Nanobody mutations against a fibronectin type III domain-containing protein

The target was a fibronectin type III domain-containing protein from Mucilaginibacter, possibly a single domain of it.

Target sequence: MLWLDSIAPNTPRNLVVTRIPTTTSVQLRWEAPLPAKDNEPVYGYVIYRFEGEEKIDIAKPENILHIQYNATPFFMDTTALPGKTYLYVVTAIDRLKNESDRTPTMAAPVQ

Starting nanobody, numbered sequentially along the chain: EVQLVESGGGVVQPGGSLRLSCVASRISLKNLAIAWYRQTPGNQRDWLATIADLDTTVYADSVKGRFTVSRDNAKNTVYLQMNSLRPEDTALYYCRDLDFDYWGQGTLVTVSS

Here is the predicted structure of the unmutated complex.
């Protein structure tokens, strides 16, 4: 074993994306990943947003909507625009910035 | 090798209906975002609809209310149900996996009287 602390976190679970009826905001909620083999806690999450026709490419930093440096398992997207269709994925990160695989993609039609 | 194969295209009169299928091999569609597009000669592909995890869906305004996307995990297939077809719906229809960027070959829909 070369590096126990080089293990990326497991993926966040059960991403749910909800439109807020009275605003254009989109609420994202998930569950923290199951503990990785090194039992290192989640340091934060990366939230990615795409338009409904776009390839889901998390290698491009311009697709990052927000980086959350805490383990709170929710985020409110207050930047969502009226009439736009959005897709979301979330990853977990550790303090060394190792990134998990992403959640399955969730769609959030704008009201 | 991953393949997406569209089928169900054909000739239909205006006002008619067709159901397109997108069948995948060597990849499960269950949790993937799968999109439908169409293209006429000399034009860019137009996005129509996307189905994502938990069968969440979004539609382009031009087809909302007439087209419905759905998924059958047992058959590893995504469908596009097209109702109230119009001559301007004549196009080559493609499915695309947005997660890994695989495309099908397309299936032709012709709406004419």
């Amino acid at each position: 074993m070369l590096w126990l602390d080089s293990i990326a976190p497991n993926t966040p679970r059960n991403l749910v994306v909800t439109r807020i009826p009275t605003t254009t905001s989109v609420q994202l909620r998930w569950e923290a990943p199951l503990p990785a083999k090194d039992n290192e806690p989640v340091y934060g999450y990366v939230i990615y947003r795409f338009e409904g026709e776009e390839k889901i490419d998390i290698a491009k930093p311009e697709n990052i909507l927000h980086i959350q440096y805490n383990a709170t398992p929710f985020f409110m997207d207050t930047t969502a625009l009226p009439g736009k269709t959005y897709l979301y994925v979330v990853t977990a990160i550790d303090r060394l910035k190792n990134e998990s695989d992403r959640t399955p993609t969730m769609a959030a039609p704008v009201q | 090798e991953v393949q997406l194969v569209e089928s169900g295209g054909g000739v239909v009169q205006p006002g008619g209906s067709l159901r397109l299928s997108c069948v995948a091999s060597r990849i499960s569609l269950k949790n993937l975002a799968i999109a439908w597009y169409r293209q006429t000669p000399g034009n860019q592909r137009d996005w129509l609809a996307t189905i994502a995890d938990l069968d969440t869906t979004v539609y382009a305004d031009s087809v909302k209310g007439r087209f419905t996307v759905s998924r059958d995990n047992a058959k590893n297939t995504v469908y596009l149900q097209m109702n109230s077809l119009r001559p301007e719906d004549t196009a080559l229809y493609y499915c695309r996996d947005l997660d890994f960027d695989y495309w099908g070959q397309g299936t032709l829909v012709t709406v004419s009287s």

All structures, and the effect of every mutation, were computed rather than measured.

In trial 1, the N31→Y variant's predicted grip on the target was looser than that of the reference, the best design so far (here the starting one). N31, in CDR1, had rested against target P104. With tyrosine the binder could not be placed reliably, so the contacts left the loss unexplained.

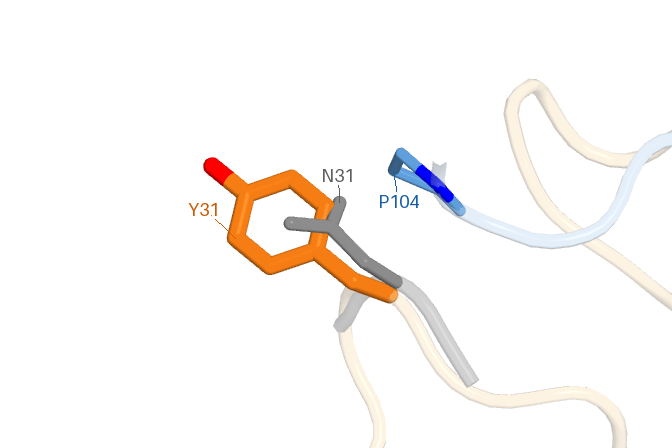
N31→Y near target P104, with the old side chain gray, the new one orange and target residues blue. Each close-up shows one of several predicted models, with close polar atoms joined by dashes; only those that persist from model to model count as bonds in the text.

Carrying T57→V and L98→N in trial 2, the binder was predicted to bind far more weakly than the reference. In CDR2, T57 had only grazed target A107 and P109. In CDR3, L98 had lain against target E54 and K55 and made a backbone hydrogen bond with target I56. Asparagine offered less nonpolar surface there, but no dependable complex emerged and the two effects could not be separated.

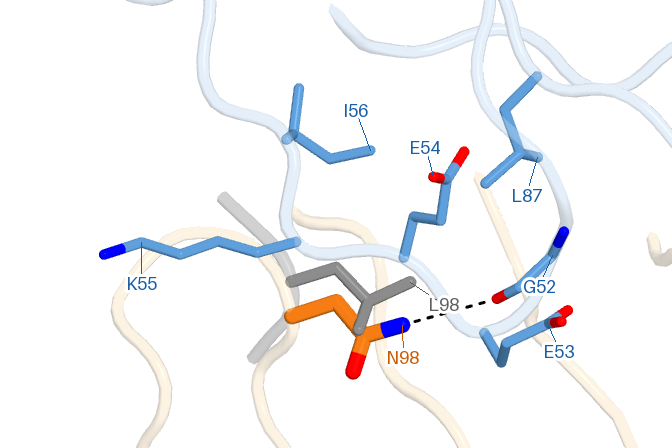
L98→N with target E54, K55, I56 and L87.

Trial 3 changed the binder by D53→Q and D101→Y, and a large drop in predicted binding followed. D53, in CDR2, had touched target P104 and M106 and hydrogen-bonded to target T105, backbone to backbone. D101, in CDR3, had sat against target K55. Both replacements were larger and uncharged, and either may have contributed to leaving the binder's position uncertain.

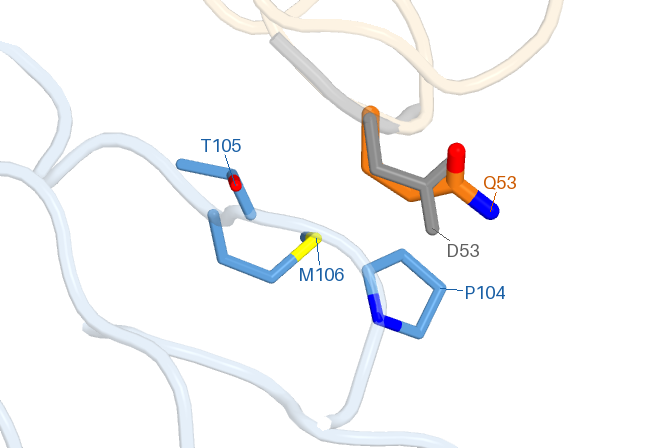
D53→Q with target P104, T105 and M106.

In trial 4, the variant with D53→P and D99→E had a much looser modelled grip, with no trustworthy placement. Proline lacks an amide hydrogen and restricts the backbone, which could have disturbed the bond to target T105. D99, in CDR3, had formed a salt bridge with target R102 and a hydrogen bond with T105. Glutamate kept the charge but extended its reach.

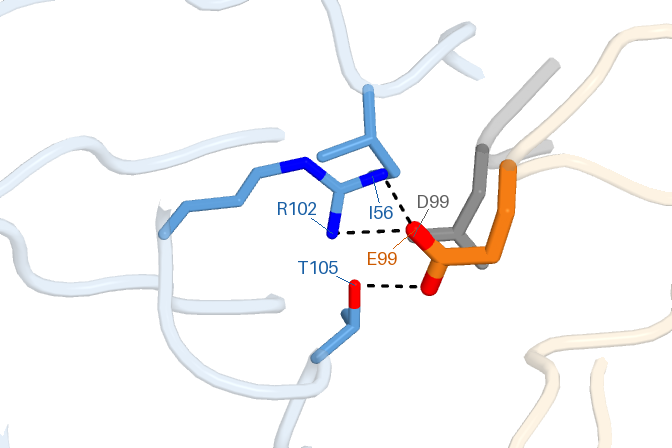
D99→E with target I56, R102 and T105.

With Y59→D and D99→S in trial 5, the binder's predicted binding was severely impaired. Y59, in CDR2, had just brushed target T85. Serine at binder position 99 could not form the salt bridge with target R102, a plausible cost, although the second mutation and an unresolved binding mode left this unproven.

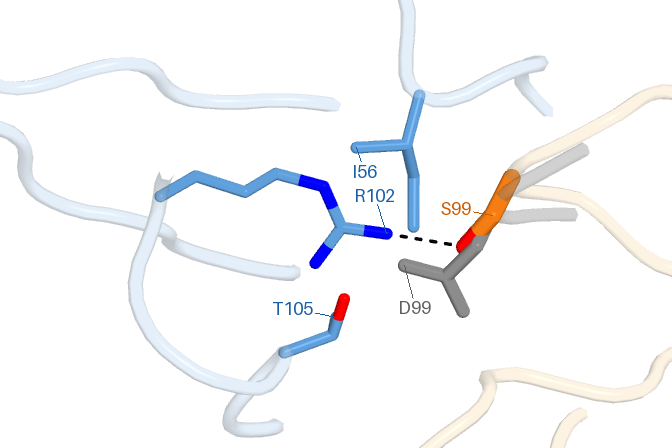
D99→S with target I56, R102 and T105.

Trial 6 introduced A52→I alone, and computed binding fell sharply. The CDR2 alanine had nestled against target T105 and M106, whereas the variant found no convincing position. Its methyl group probably filled a space too tight for a larger, branched side chain.

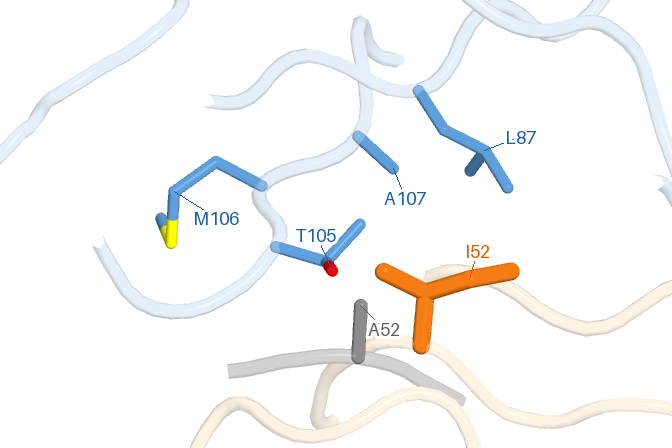
A52→I with target L87, T105, M106 and A107.

In trial 7, the variant with N31→E and T50→A was predicted to hold the target far more loosely. T50, in CDR2, had hydrogen-bonded to the backbone of target G52 and touched target L87. Alanine removed its hydroxyl, while glutamate brought a charge to the site beside target P104. The predicted complex was too uncertain to tell which mattered.

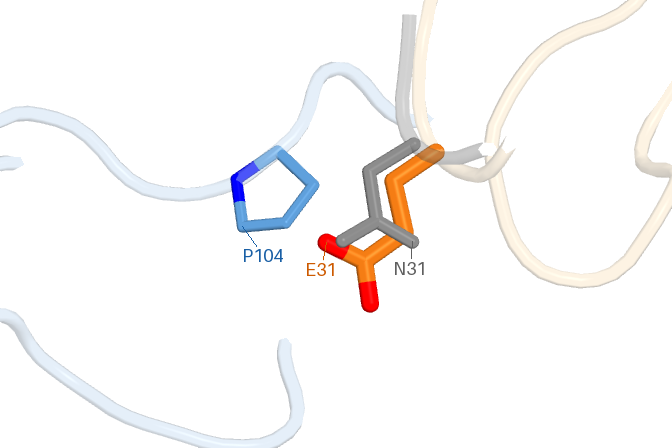
N31→E with target P104.

Carrying K30→R and D53→N in trial 8, the binder improved in predicted binding and became the reference. Neither lysine nor arginine at CDR1 position 30 touched the target consistently. N53 kept the aspartate's contacts with target P104 and M106 and its backbone bond with target T105. Elsewhere, binder D101 gained a salt bridge with target K55. A neutral residue of similar shape may have suited the uncharged patch around P104, but neither mutation was tested alone.

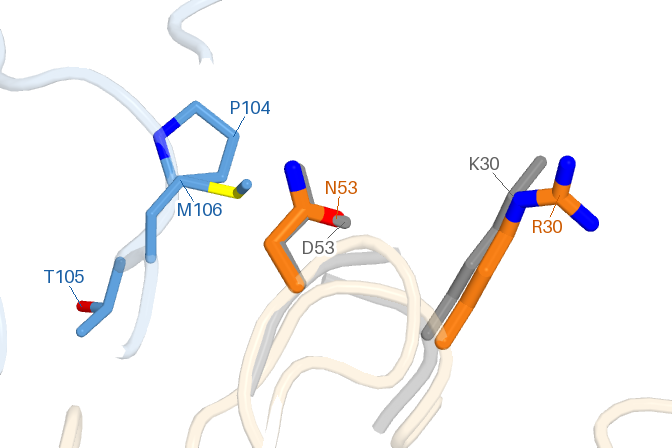
D53→N and K30→R, with target P104, T105 and M106.

Trial 9 added N31→H and T56→G, which enhanced predicted binding, and both were carried into the reference. H31 only skimmed target P104 and T105, where asparagine had leaned on P104. In CDR2, T56 had touched target A107 and hydrogen-bonded to its backbone, while glycine scarcely reached it. Binder A52, however, now met A107. The loop may have settled differently, though the lighter contacts at both mutated sites did not explain the gain.

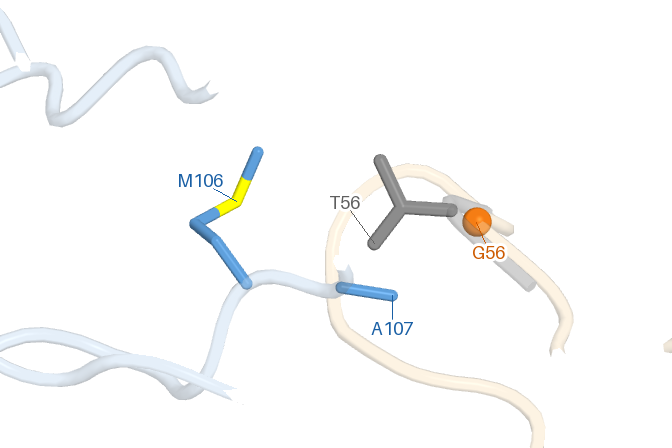
T56→G with target M106 and A107.

In trial 10, the T57→V variant's modelled grip was far looser than the reference's. A marginal contact with target A107 gave way to an equally marginal one with target P109, and binder L98 lost touch with target E54 and K55. Valine resembles threonine without the hydroxyl, so that group may have helped hold the binder's shape. This mutation might by itself have accounted for the loss in trial 2.

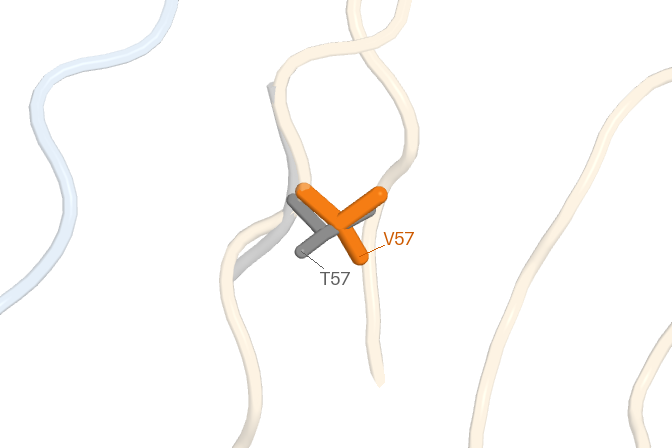
T57→V, with no target residue close enough to be drawn.

Bearing T50→D and D99→N in trial 11, the binder was greatly weakened in predicted binding and could not be positioned with confidence. In the reference, D99 lay against target R102, holding it by a backbone hydrogen bond as well as the salt bridge. Asparagine kept the shape but removed the charge. Aspartate at binder position 50 put a charge where threonine had met the target's G52 backbone and nonpolar L87. Either could have been costly.

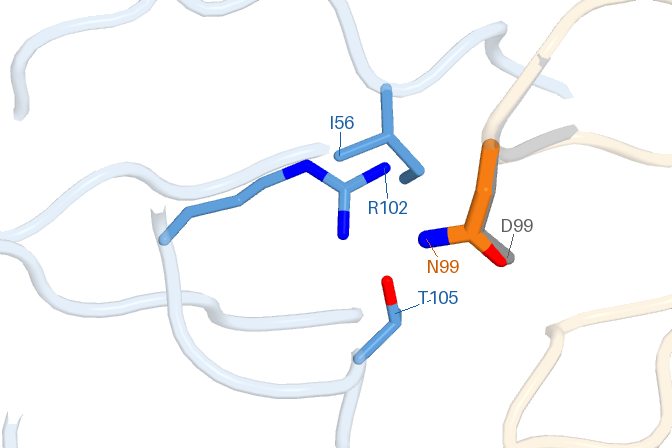
D99→N laid onto the earlier design's pose, with target I56, R102 and T105.

Trial 12 changed the binder by T50→I and L98→Y, and predicted binding dropped steeply. Isoleucine could not supply a side-chain hydrogen bond to target G52. Tyrosine brought a bulky ring to the site where leucine had fitted against target E54 and K55. With no reliable complex, both remained possible causes.

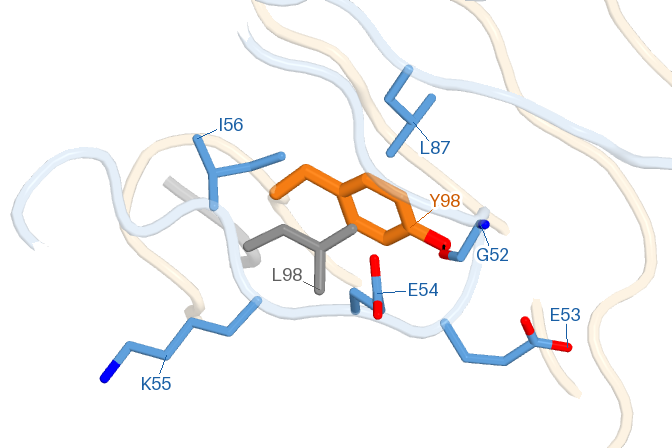
L98→Y with target G52, E54, K55, I56 and L87.

In trial 13, the variant with H31→Y and L54→Y had a far weaker predicted hold. L54, in CDR2, had made a nonpolar contact with target M106, while H31 had lain at the edge of the interface. The variant's placement was unclear. Tyrosine at binder position 31 had already been unfavorable in trial 1, so the loss could not be assigned to position 54.

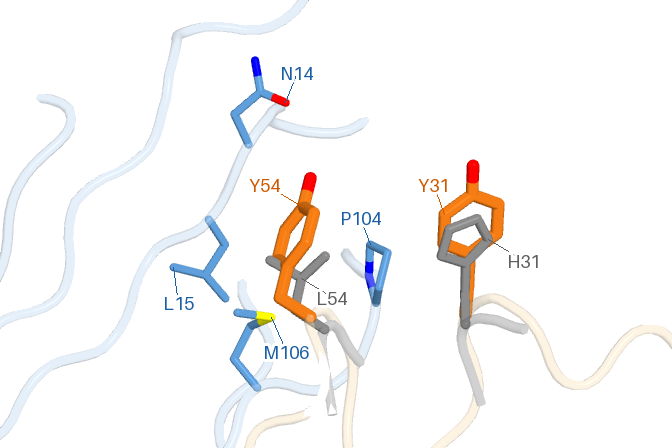
L54→Y and H31→Y, with target N14, L15, P104 and M106.

Carrying only D99→Y in trial 14, the binder was predicted to bind much less well, and no credible arrangement was found. A large neutral ring had replaced the small carboxylate that engaged target R102 and T105. This isolated position 99 as sensitive, probably to charge, size or both.

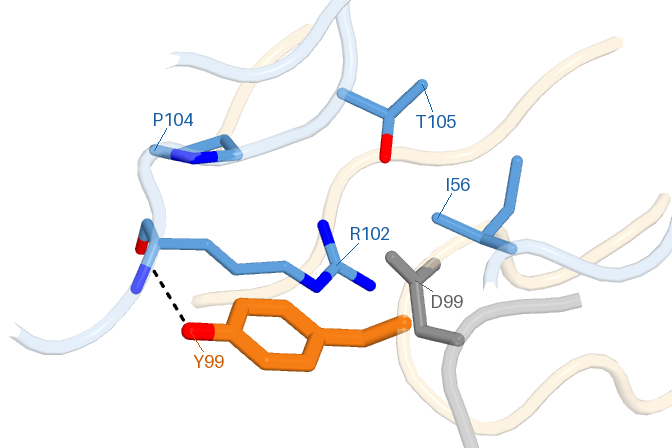
D99→Y with target I56, R102, P104 and T105.

Trial 15 introduced N53→K and L98→V, and a large impairment in computed binding followed. Lysine put a long, charged side chain at the site beside target P104 and M106. Valine, shorter than leucine and branched nearer the backbone, may have fitted poorly against target E54 and K55. The binding mode was unresolved, and neither mutation could be singled out.

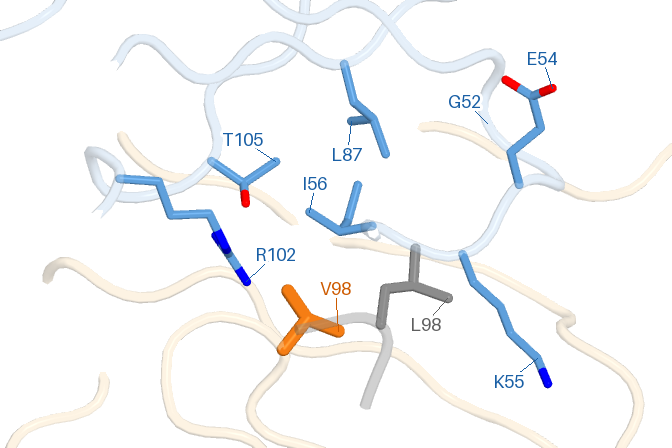
L98→V with target G52, E54, K55, I56 and L87.

In trial 16, the variant with L54→G and D99→E had a much looser predicted grip. G54 gave up leucine's contact with target M106 and made a backbone hydrogen bond with target T105. E99 kept the salt bridge to target R102 and the hydrogen bond to T105 and reached target I56, but lost the close fit and backbone bond with R102. Binder W47 also lost a hydrogen bond to the target's G52 backbone, T50 lost target L87, and L98 lost target K55. Keeping the salt bridge was not enough, perhaps because the binder had shifted.

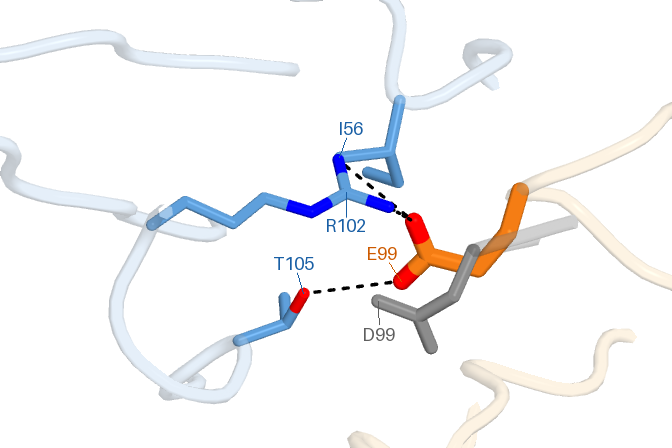
D99→E with target I56, R102 and T105.

With V58→L in trial 17, the binder improved in predicted binding and became the reference. The CDR2 valine had touched only target T85, whereas leucine also reached target L87 and A107. Its extra length probably covered this largely nonpolar patch better, outweighing the loss of the hydrogen bond between binder W47 and the target's G52 backbone.

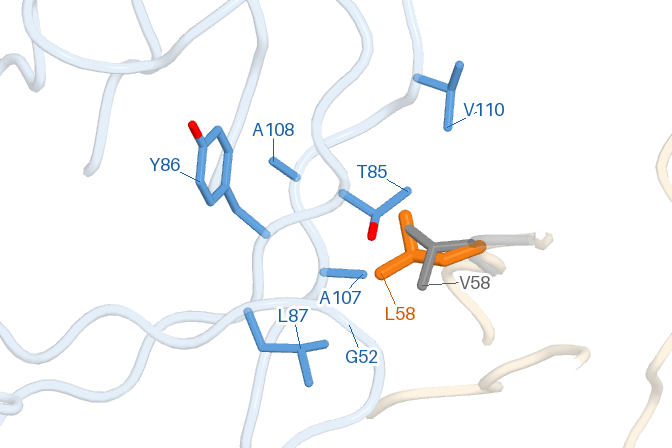
V58→L with target T85, Y86, L87 and A107.

That design was the best overall, carrying K30→R, N31→H, D53→N, T56→G and V58→L. Its predicted binding was far better than at the start, and its modelled interface was moderately confident.

Final sequence: EVQLVESGGGVVQPGGSLRLSCVASRISLRHLAIAWYRQTPGNQRDWLATIANLDGTLYADSVKGRFTVSRDNAKNTVYLQMNSLRPEDTALYYCRDLDFDYWGQGTLVTVSS

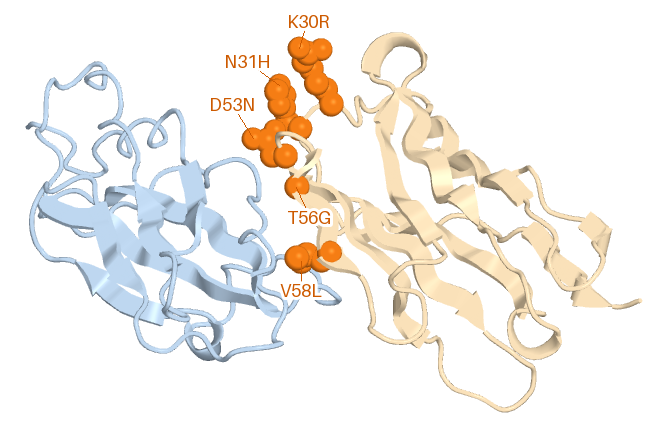
The final complex, with the target pale blue, the binder pale orange and side chains that differ from the start as orange spheres.

The predictions favored a binder that met target P104 to A107 with compact, neutral residues and nonpolar contacts: A33 at T105, a small A52 at M106 and A107, N53 bonding to the T105 backbone, and L54 at M106. Binder L58 covered target T85, L87 and A107, the only gain traced to a single mutation. Along target G52 to I56, the favored design kept binder T50, L98 and framework Y37 for hydrogen bonds to the backbone, with framework W47 adding aromatic contact. Acidic residues suited the target's positive charges, with binder D99 at R102 and D101 at K55. R30, H31 and G56 were favored only within pairs of mutations.

Taken singly, the changes to avoid were tyrosine at binder position 31 or 99, isoleucine at 52 and valine at 57, despite that position's minimal contact. Every replacement of D99, T50, L54 or L98 also came with far weaker predicted binding, although most were paired with another mutation, so the case for keeping these residues was suggestive rather than settled.